Refining a minibinder against an Actinomyces septum formation family protein

The starting design is an 80-residue minibinder that lays its fourth strand alongside a strand of its target, a septum formation family protein from Actinomyces. All structures and binding effects here are model predictions, and experiments might show something different.

Target, possibly one domain of the protein: MPWPLGTCLSRTTSVVGGTSVSQVDCSQADWIVFAGGTFDPATTASSASEALTDDPQIKITCTRTYAERYGLDLSTSYSINTLGPSDQEWEAGNRGFACVLGRL

Starting design: DDYIKVTYKDKDIYFSIRYDYEEEILTVKKRYKGNYIPGQEYYPIEGESKEEIKKKFKKLKKALKKKDFKKFLLLLKEIR

Predicted starting complex, target first:
């Protein structure tokens, strides 16, 4: 996992082909980390961007069920997103992901 | 059926809109060139009849057939 559970993150402007995040105080955060794991070890994806779209481990982990187990309120509008490694980090063998929830 | 769904996909744009009649939740997946993180938006929408939801989804489908994405996004905002 790239960040511990409960980490509060702010999305920053993408520079080249990716979304950057930084850890911030939760009063200013766009997202909170509620789950995470590693990509399917059998993945044949050539890049993190390709793997993020349909990875089986992400599908079972970055879910409403896990957000609810973490204790997040799902009665008002929200988003669930997945943060993975950069393509450079993927080529270096990084296979960690984090599941984040944001308020809408 | 337990839900109604509209999808659209080309090389640059992906939309998947689903409303679950039992759970009464609208799930929205949108990806466009420049969106690098796949994600889903969840909108609890209670008290809408099946007929009203079907009417709204028919309008969404019509806008997507015409590739009128500006209208599609406005209609989607009105559902939420």
């Amino acid at each position: 996992m790239p960040w511990p559970l409960g980490t509060c993150l702010s999305r920053t402007t993408s520079v080249v082909g990716g979304t950057s995040v930084s850890q911030v105080d939760c009063s200013q955060a766009d997202w909170i980390v509620f789950a995470g794991g590693t990509f399917d070890p059998a993945t044949t994806a050539s890049s993190a961007s390709e793997a993020l779209t349909d990875d089986p481990q992400i599908k079972i982990t970055c879910t409403r069920t896990y957000a609810e187990r973490y204790g997040l309120d799902l009665s008002t509008s929200y988003s669930i997103n997945t943060l993975g490694p950069s393509d450079q980090e993927w080529e270096a063998g990084n296979r960690g992901f984090a599941c984040v929830l944001g308020r809408l | 059926d337990d839900y109604i769904k509209v999808t659209y996909k080309d090389k640059d744009i992906y939309f998947s809109i689903r409303y679950d009649y039992e759970e009464e939740i609208l799930t929205v997946k949108k990806r466009y060139k420049g969106n690098y993180i796949p994600g889903q938006e969840y909108y609890p929408i209670e008290g809408e009849s099946k007929e009203e939801i079907k009417k709204k989804f028919k309008k969404l489908k019509k806008a997507l057939k015409k590739k009128d994405f500006k209208k599609f996004l406005l209609l989607l905002k009105e559902i939420r």

Binder residues Pro38, Gln40 and Tyr42 form backbone hydrogen bonds with target Thr82, Ile80 and Tyr78, respectively. Side chains from binder Ile37 to Pro44 pack around this seam, and binder Glu23 forms a salt bridge with target Arg64. Each round mutates the incumbent, the best binder so far.

1. Tyr43Phe removes the hydroxyl from a ring lying against target Ser77 and Leu104, while Pro44Glu replaces a proline resting on target Thr76. The modelled interaction gets much weaker, and the starting design stays. No reliable pose emerges, so the cause is unclear, though exchanging a rigid proline for a flexible, charged residue may loosen the strand's end.

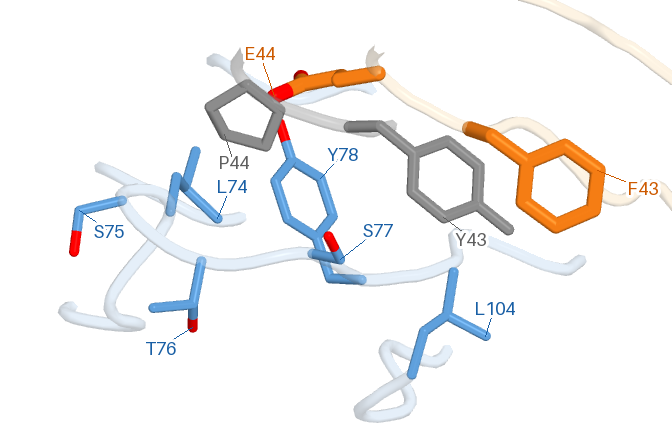
Tyr43Phe and Pro44Glu overlaid on the earlier pose near target Thr76, Ser77 and Leu104, with old side chains gray, new ones orange and target residues blue. Throughout, dashed lines are the polar contacts of just the one model drawn; only those that persist from model to model count as bonds in the text.

2. Lys9Arg changes a residue with no steady target contact, and Tyr36Gly removes a loop side chain that grazes target Gly17, Thr19 and Leu52. The pair is predicted to improve binding and becomes the incumbent. Neither new residue holds a contact, but the backbone of binder Pro38 gains a hydrogen bond to target Asn81. Glycine may help the neighbouring strand settle, although the two mutations cannot be separated.

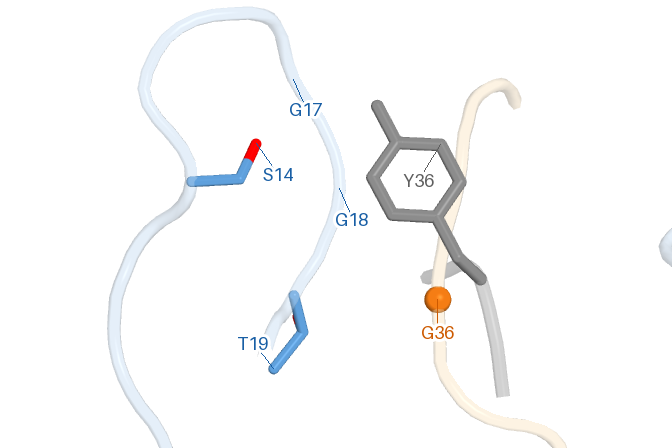
Tyr36Gly beside target Gly17, Gly18 and Thr19.

3. Ile37Lys puts a charge where isoleucine packs against target Thr19, Trp31, Asn81 and Leu83. This is predicted to diminish binding, so isoleucine stays. The lysine lies against target Leu52 and Thr53 instead, bonding to the Leu52 backbone, and binder Pro38 loses its packing and hydrogen bonds. The original, partly hydrophobic patch probably suits a charge poorly.

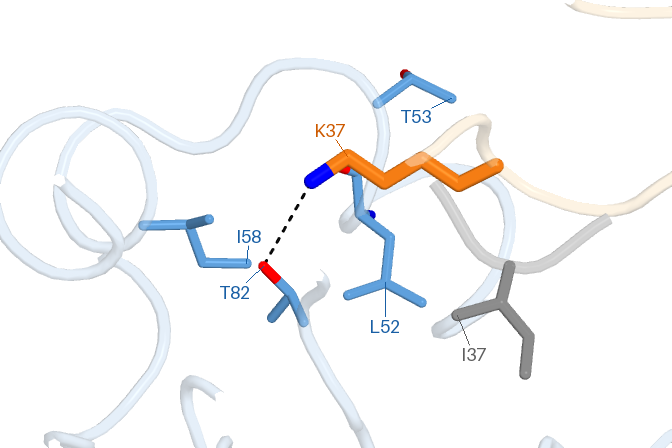
Ile37Lys near target Leu52 and Thr53, with the old binder overlaid on the new pose.

4. Lys33Ala shortens a loop residue with no lasting target contact, and Pro38Phe replaces the proline that touches target Leu52 and pairs with Thr82. The modelled interaction gets stronger, and both are carried forward. Phe38 keeps the pairing and covers target Leu52 and Thr53, while Ala33 brushes target Ser49. Binder Tyr14 and Arg9 now also reach Thr53, and Arg9 forms a salt bridge with target Asp54. This broader patch plausibly outweighs some packing lost by binder Ile37.

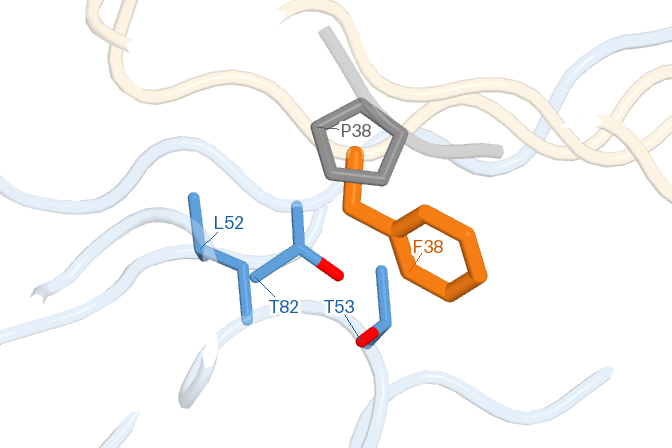
Pro38Phe with target Leu52, Thr53 and Thr82.

5. Tyr14Ser removes a second-strand ring resting on target Thr53, and Gly36Tyr replaces a glycine whose backbone now bonds to target Gly84. Together they are predicted to impair binding severely and are discarded. Tyr36 reaches target Gly17 and Asp87 but lacks the backbone bond, Ser14 makes no steady contact, and binder Arg9 releases target Thr53 and Asp54. The added packing apparently cannot repay these losses.

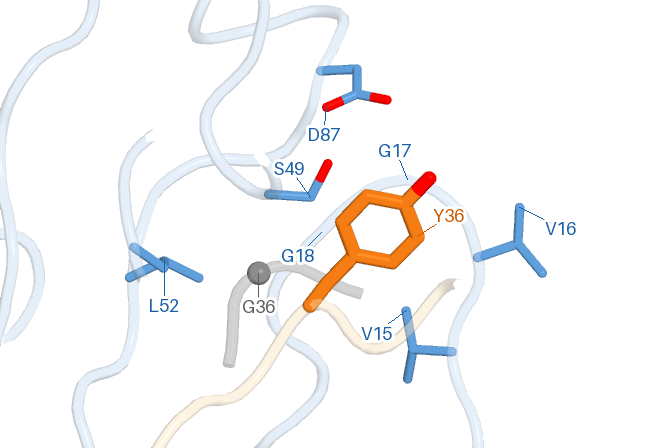
Gly36Tyr with target Gly17, Leu52 and Asp87.

6. Ile25Asp alters a third-strand residue that grazes target Arg64, and Glu41Phe alters one lying against target Leu104. The modelled interaction becomes far weaker, leaving the incumbent in place. With no dependable pose, contacts cannot explain the result, though aspartate is generally a poor strand former.

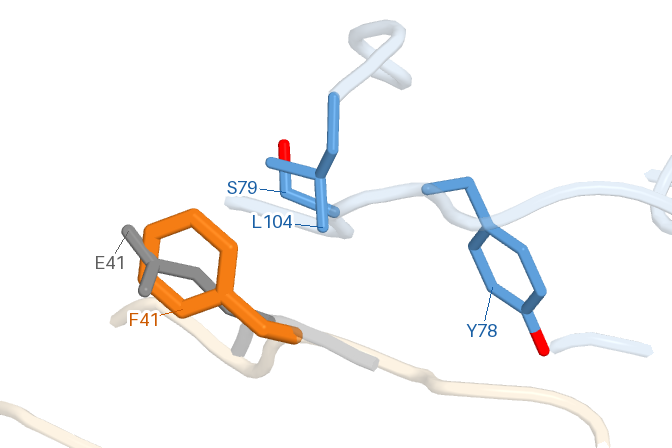
Glu41Phe near target Tyr78, Ser79 and Leu104.

7. Tyr42Gly deletes the ring lying on target Tyr78 and Ile80, while Pro44Leu replaces the proline against target Ser75, Thr76 and Ser77. The pair is predicted to diminish binding greatly and is dropped. Gly42 keeps only the backbone bond to Tyr78, and Leu44 merely skims the serines, suggesting that strand pairing needs side-chain packing to support it.

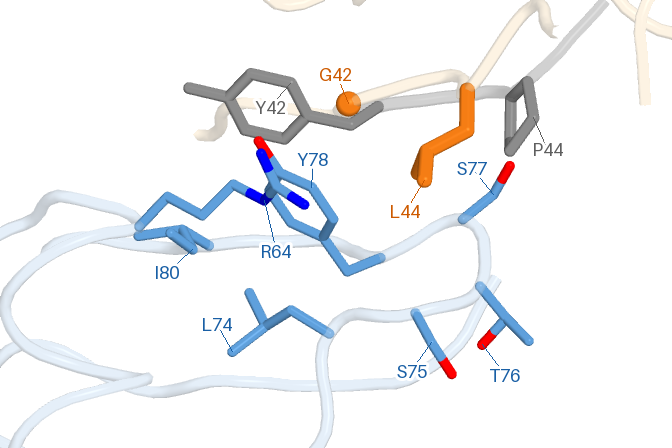
Tyr42Gly and Pro44Leu with target Ser75 through Tyr78 and Ile80.

8. Arg31Leu replaces a third-strand arginine that bonds to the target Ser49 backbone and lies against Ser49 and Thr53; Phe38Thr removes the ring over target Leu52 and Thr53. A much weaker modelled interaction follows, and neither is kept. Leu31 touches only Thr53, and Thr38, though still paired, packs only against Leu52. Binder Arg9 and Tyr14 also disengage, so this cluster's contacts may depend on one another.

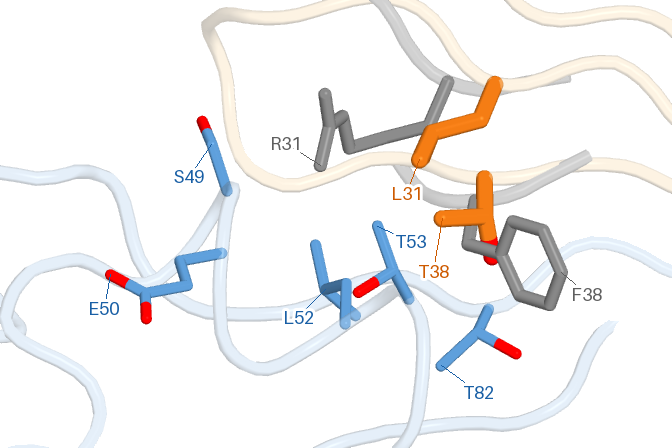
Arg31Leu and Phe38Thr near target Ser49, Leu52 and Thr53.

9. Gly36Val adds a branched side chain where the loop bonds to target Gly84, and Tyr42Met replaces the ring on target Tyr78 and Ile80. The incumbent stands, as the combination is predicted to impair binding sharply. The variant finds no convincing pose. Restricting the loop or losing aromatic packing could each contribute.

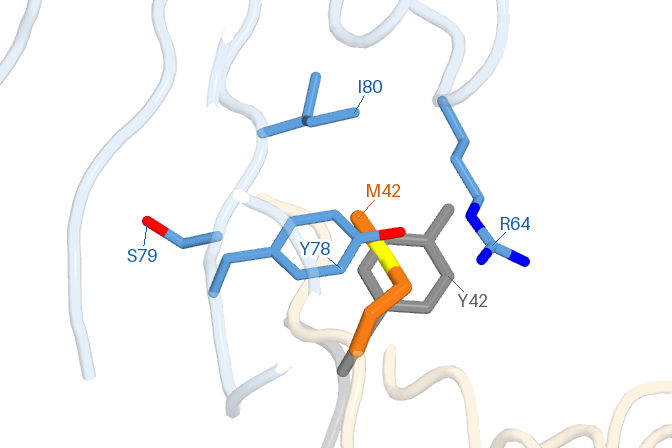
Tyr42Met with target Arg64, Tyr78 and Ile80.

10. Ile37Met changes the residue against target Thr19 and Leu83, and Tyr42Leu changes the one against target Tyr78 and Ile80. The modelled interaction weakens greatly, and both are rejected. The binder shifts: Met37 retains only Leu83, and the Leu42 backbone pairs with Ile80 instead of Tyr78. Shape seems to matter here as well as hydrophobicity.

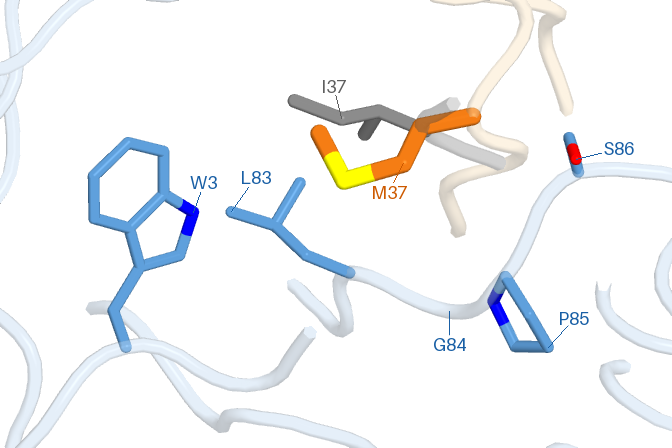
Ile37Met near target Leu83, Gly84 and Pro85, with the old binder overlaid on the new pose.

11. Ala33Asn enlarges a residue brushing target Ser49, while Gly36Tyr again replaces the glycine bonded to target Gly84. These are predicted to diminish binding, and the incumbent remains. Asn33 still only brushes Ser49. Tyr36 keeps the backbone bond and meets target Pro85, Ser86 and Asp87, but binder Gly34 and Arg9 lose hydrogen bonds to target Ser49 and Thr53, respectively. Other bonds form, so the contacts do not clearly explain the decline.

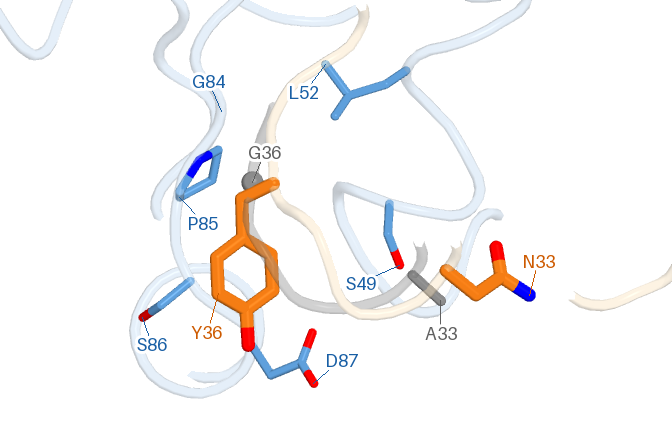
Ala33Asn and Gly36Tyr with target Ser49 and Gly84 through Asp87.

12. Ala33Tyr and Asn35Ser change loop residues that lightly touch target Ser49 and Thr19, respectively. The modelled interaction gets far weaker, so neither is adopted. Tyr33 gains no packing, Ser35 has no steady contact, and binder Arg9 loses target Thr53 and Asp54. The loop may therefore influence the interface indirectly.

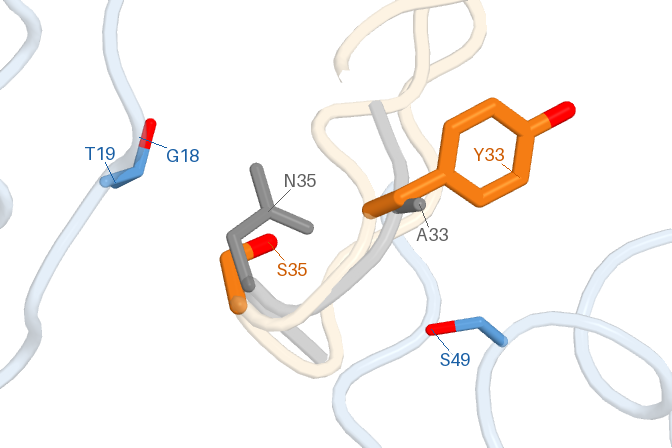
Ala33Tyr and Asn35Ser near target Gly18, Thr19 and Ser49.

13. Tyr14His shrinks the ring on target Thr53, and Glu41Leu removes the charge beside target Leu104. This variant is predicted to impair binding heavily and is set aside. Leu41 adds contact with target Ser79, but binder His14 and Arg9 both lack a hold on Thr53. Those losses may outweigh the extra packing.

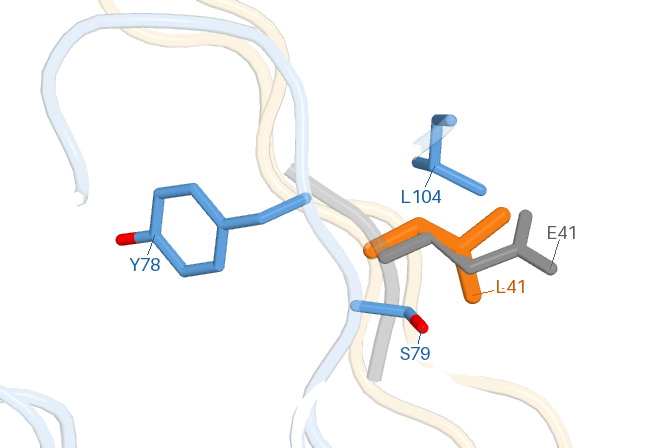
Glu41Leu with target Tyr78, Ser79 and Leu104.

14. Tyr42Trp enlarges the ring on target Tyr78 and Ile80, while Tyr43Phe trims the one on target Ser77 and Leu104. The result is a far weaker modelled interaction, and both tyrosines stay. No trustworthy pose is found. Tryptophan may be too bulky, or the tyrosine hydroxyls may matter in ways the contacts do not reveal.

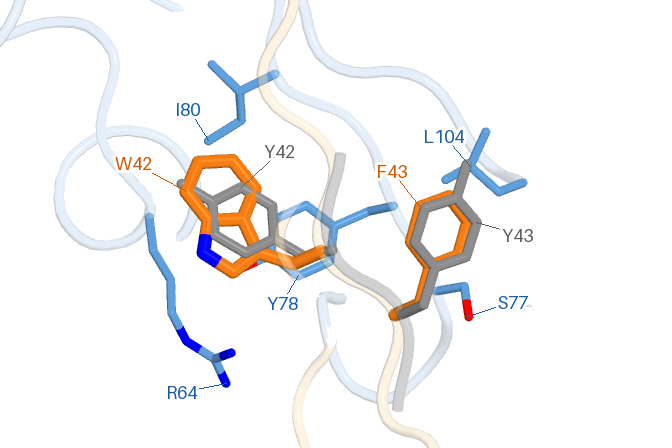
Tyr42Trp and Tyr43Phe near target Ser77, Tyr78, Ile80 and Leu104.

15. Gly39Thr adds a side chain in the pairing strand, where glycine scarcely touches target Ile80 and Asn81. It is predicted to boost binding and joins the incumbent. Thr39 packs against Asn81 and hydrogen bonds to it. As the sole mutation it earns the credit, probably because its hydroxyl suits the polar amide and its branched shape favors a strand.

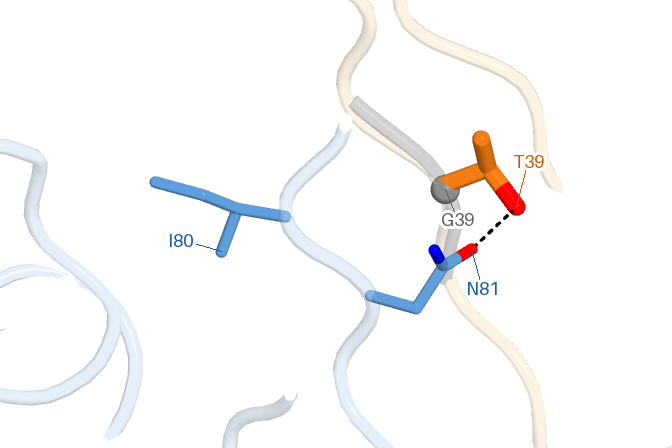
Gly39Thr beside target Ile80 and Asn81.

16. Glu23Leu removes the loop's salt bridge to target Arg64, and Tyr42Gln replaces a ring now lying against target Arg64, Tyr78 and Ile80. The modelled interaction gets much weaker, and the incumbent is retained. No reliable pose remains, perhaps because Arg64 loses its charged and aromatic partners together.

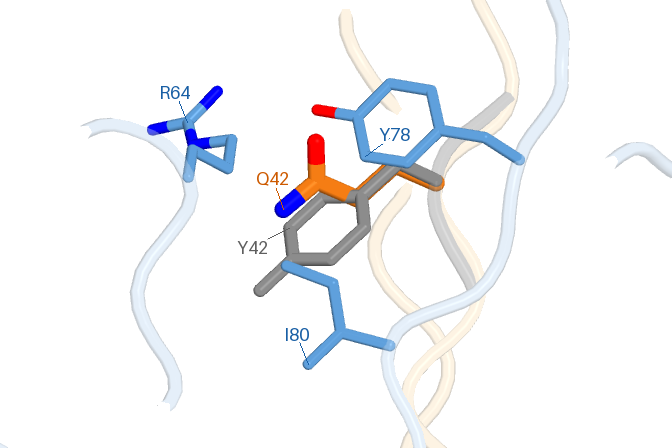
Tyr42Gln overlaid on the earlier pose near target Arg64, Tyr78 and Ile80.

The best design comes from round 15 and carries Lys9Arg, Lys33Ala, Tyr36Gly, Pro38Phe and Gly39Thr. Its modelled interaction is far stronger than that of the starting design, and its interface is predicted with confidence.

Final design: DDYIKVTYRDKDIYFSIRYDYEEEILTVKKRYAGNGIFTQEYYPIEGESKEEIKKKFKKLKKALKKKDFKKFLLLLKEIR

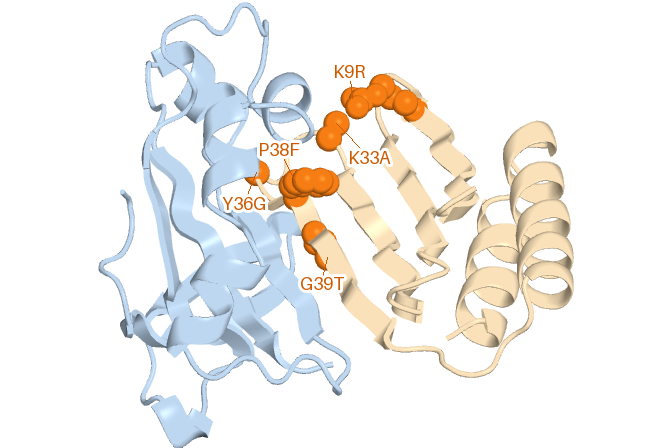
The final complex, with the target pale blue, the binder pale orange and side chains that differ from the start as orange spheres.

The predictions favor a binder that pairs its backbone with the target from Tyr78 to Gly84 and supports that seam with well-fitted side chains. These are branched, hydrophobic Ile37 against target Thr19 and Leu83, aromatic Phe38 over target Leu52 and Thr53, and small, polar Thr39 at target Asn81. Further along, binder Tyr42 covers target Arg64, Tyr78 and Ile80, binder Glu41 and Tyr43 meet target Leu104, and binder Pro44 fits the target loop around Thr76. Every variant replacing Tyr42 fares far worse in the models, although each also carries a second mutation.

Away from the strand, the predictions favor binder Arg9, Tyr14 and Arg31 supplying hydrogen bonds, ring packing and positive charge around target Ser49, Thr53 and Asp54, with acidic binder Glu23 facing target Arg64. They disfavor lysine at binder position 37. On the less direct evidence of paired mutations, they also disfavor larger residues at binder loop positions 33 and 36, and changes that gain peripheral packing at the expense of the cluster around target Thr53.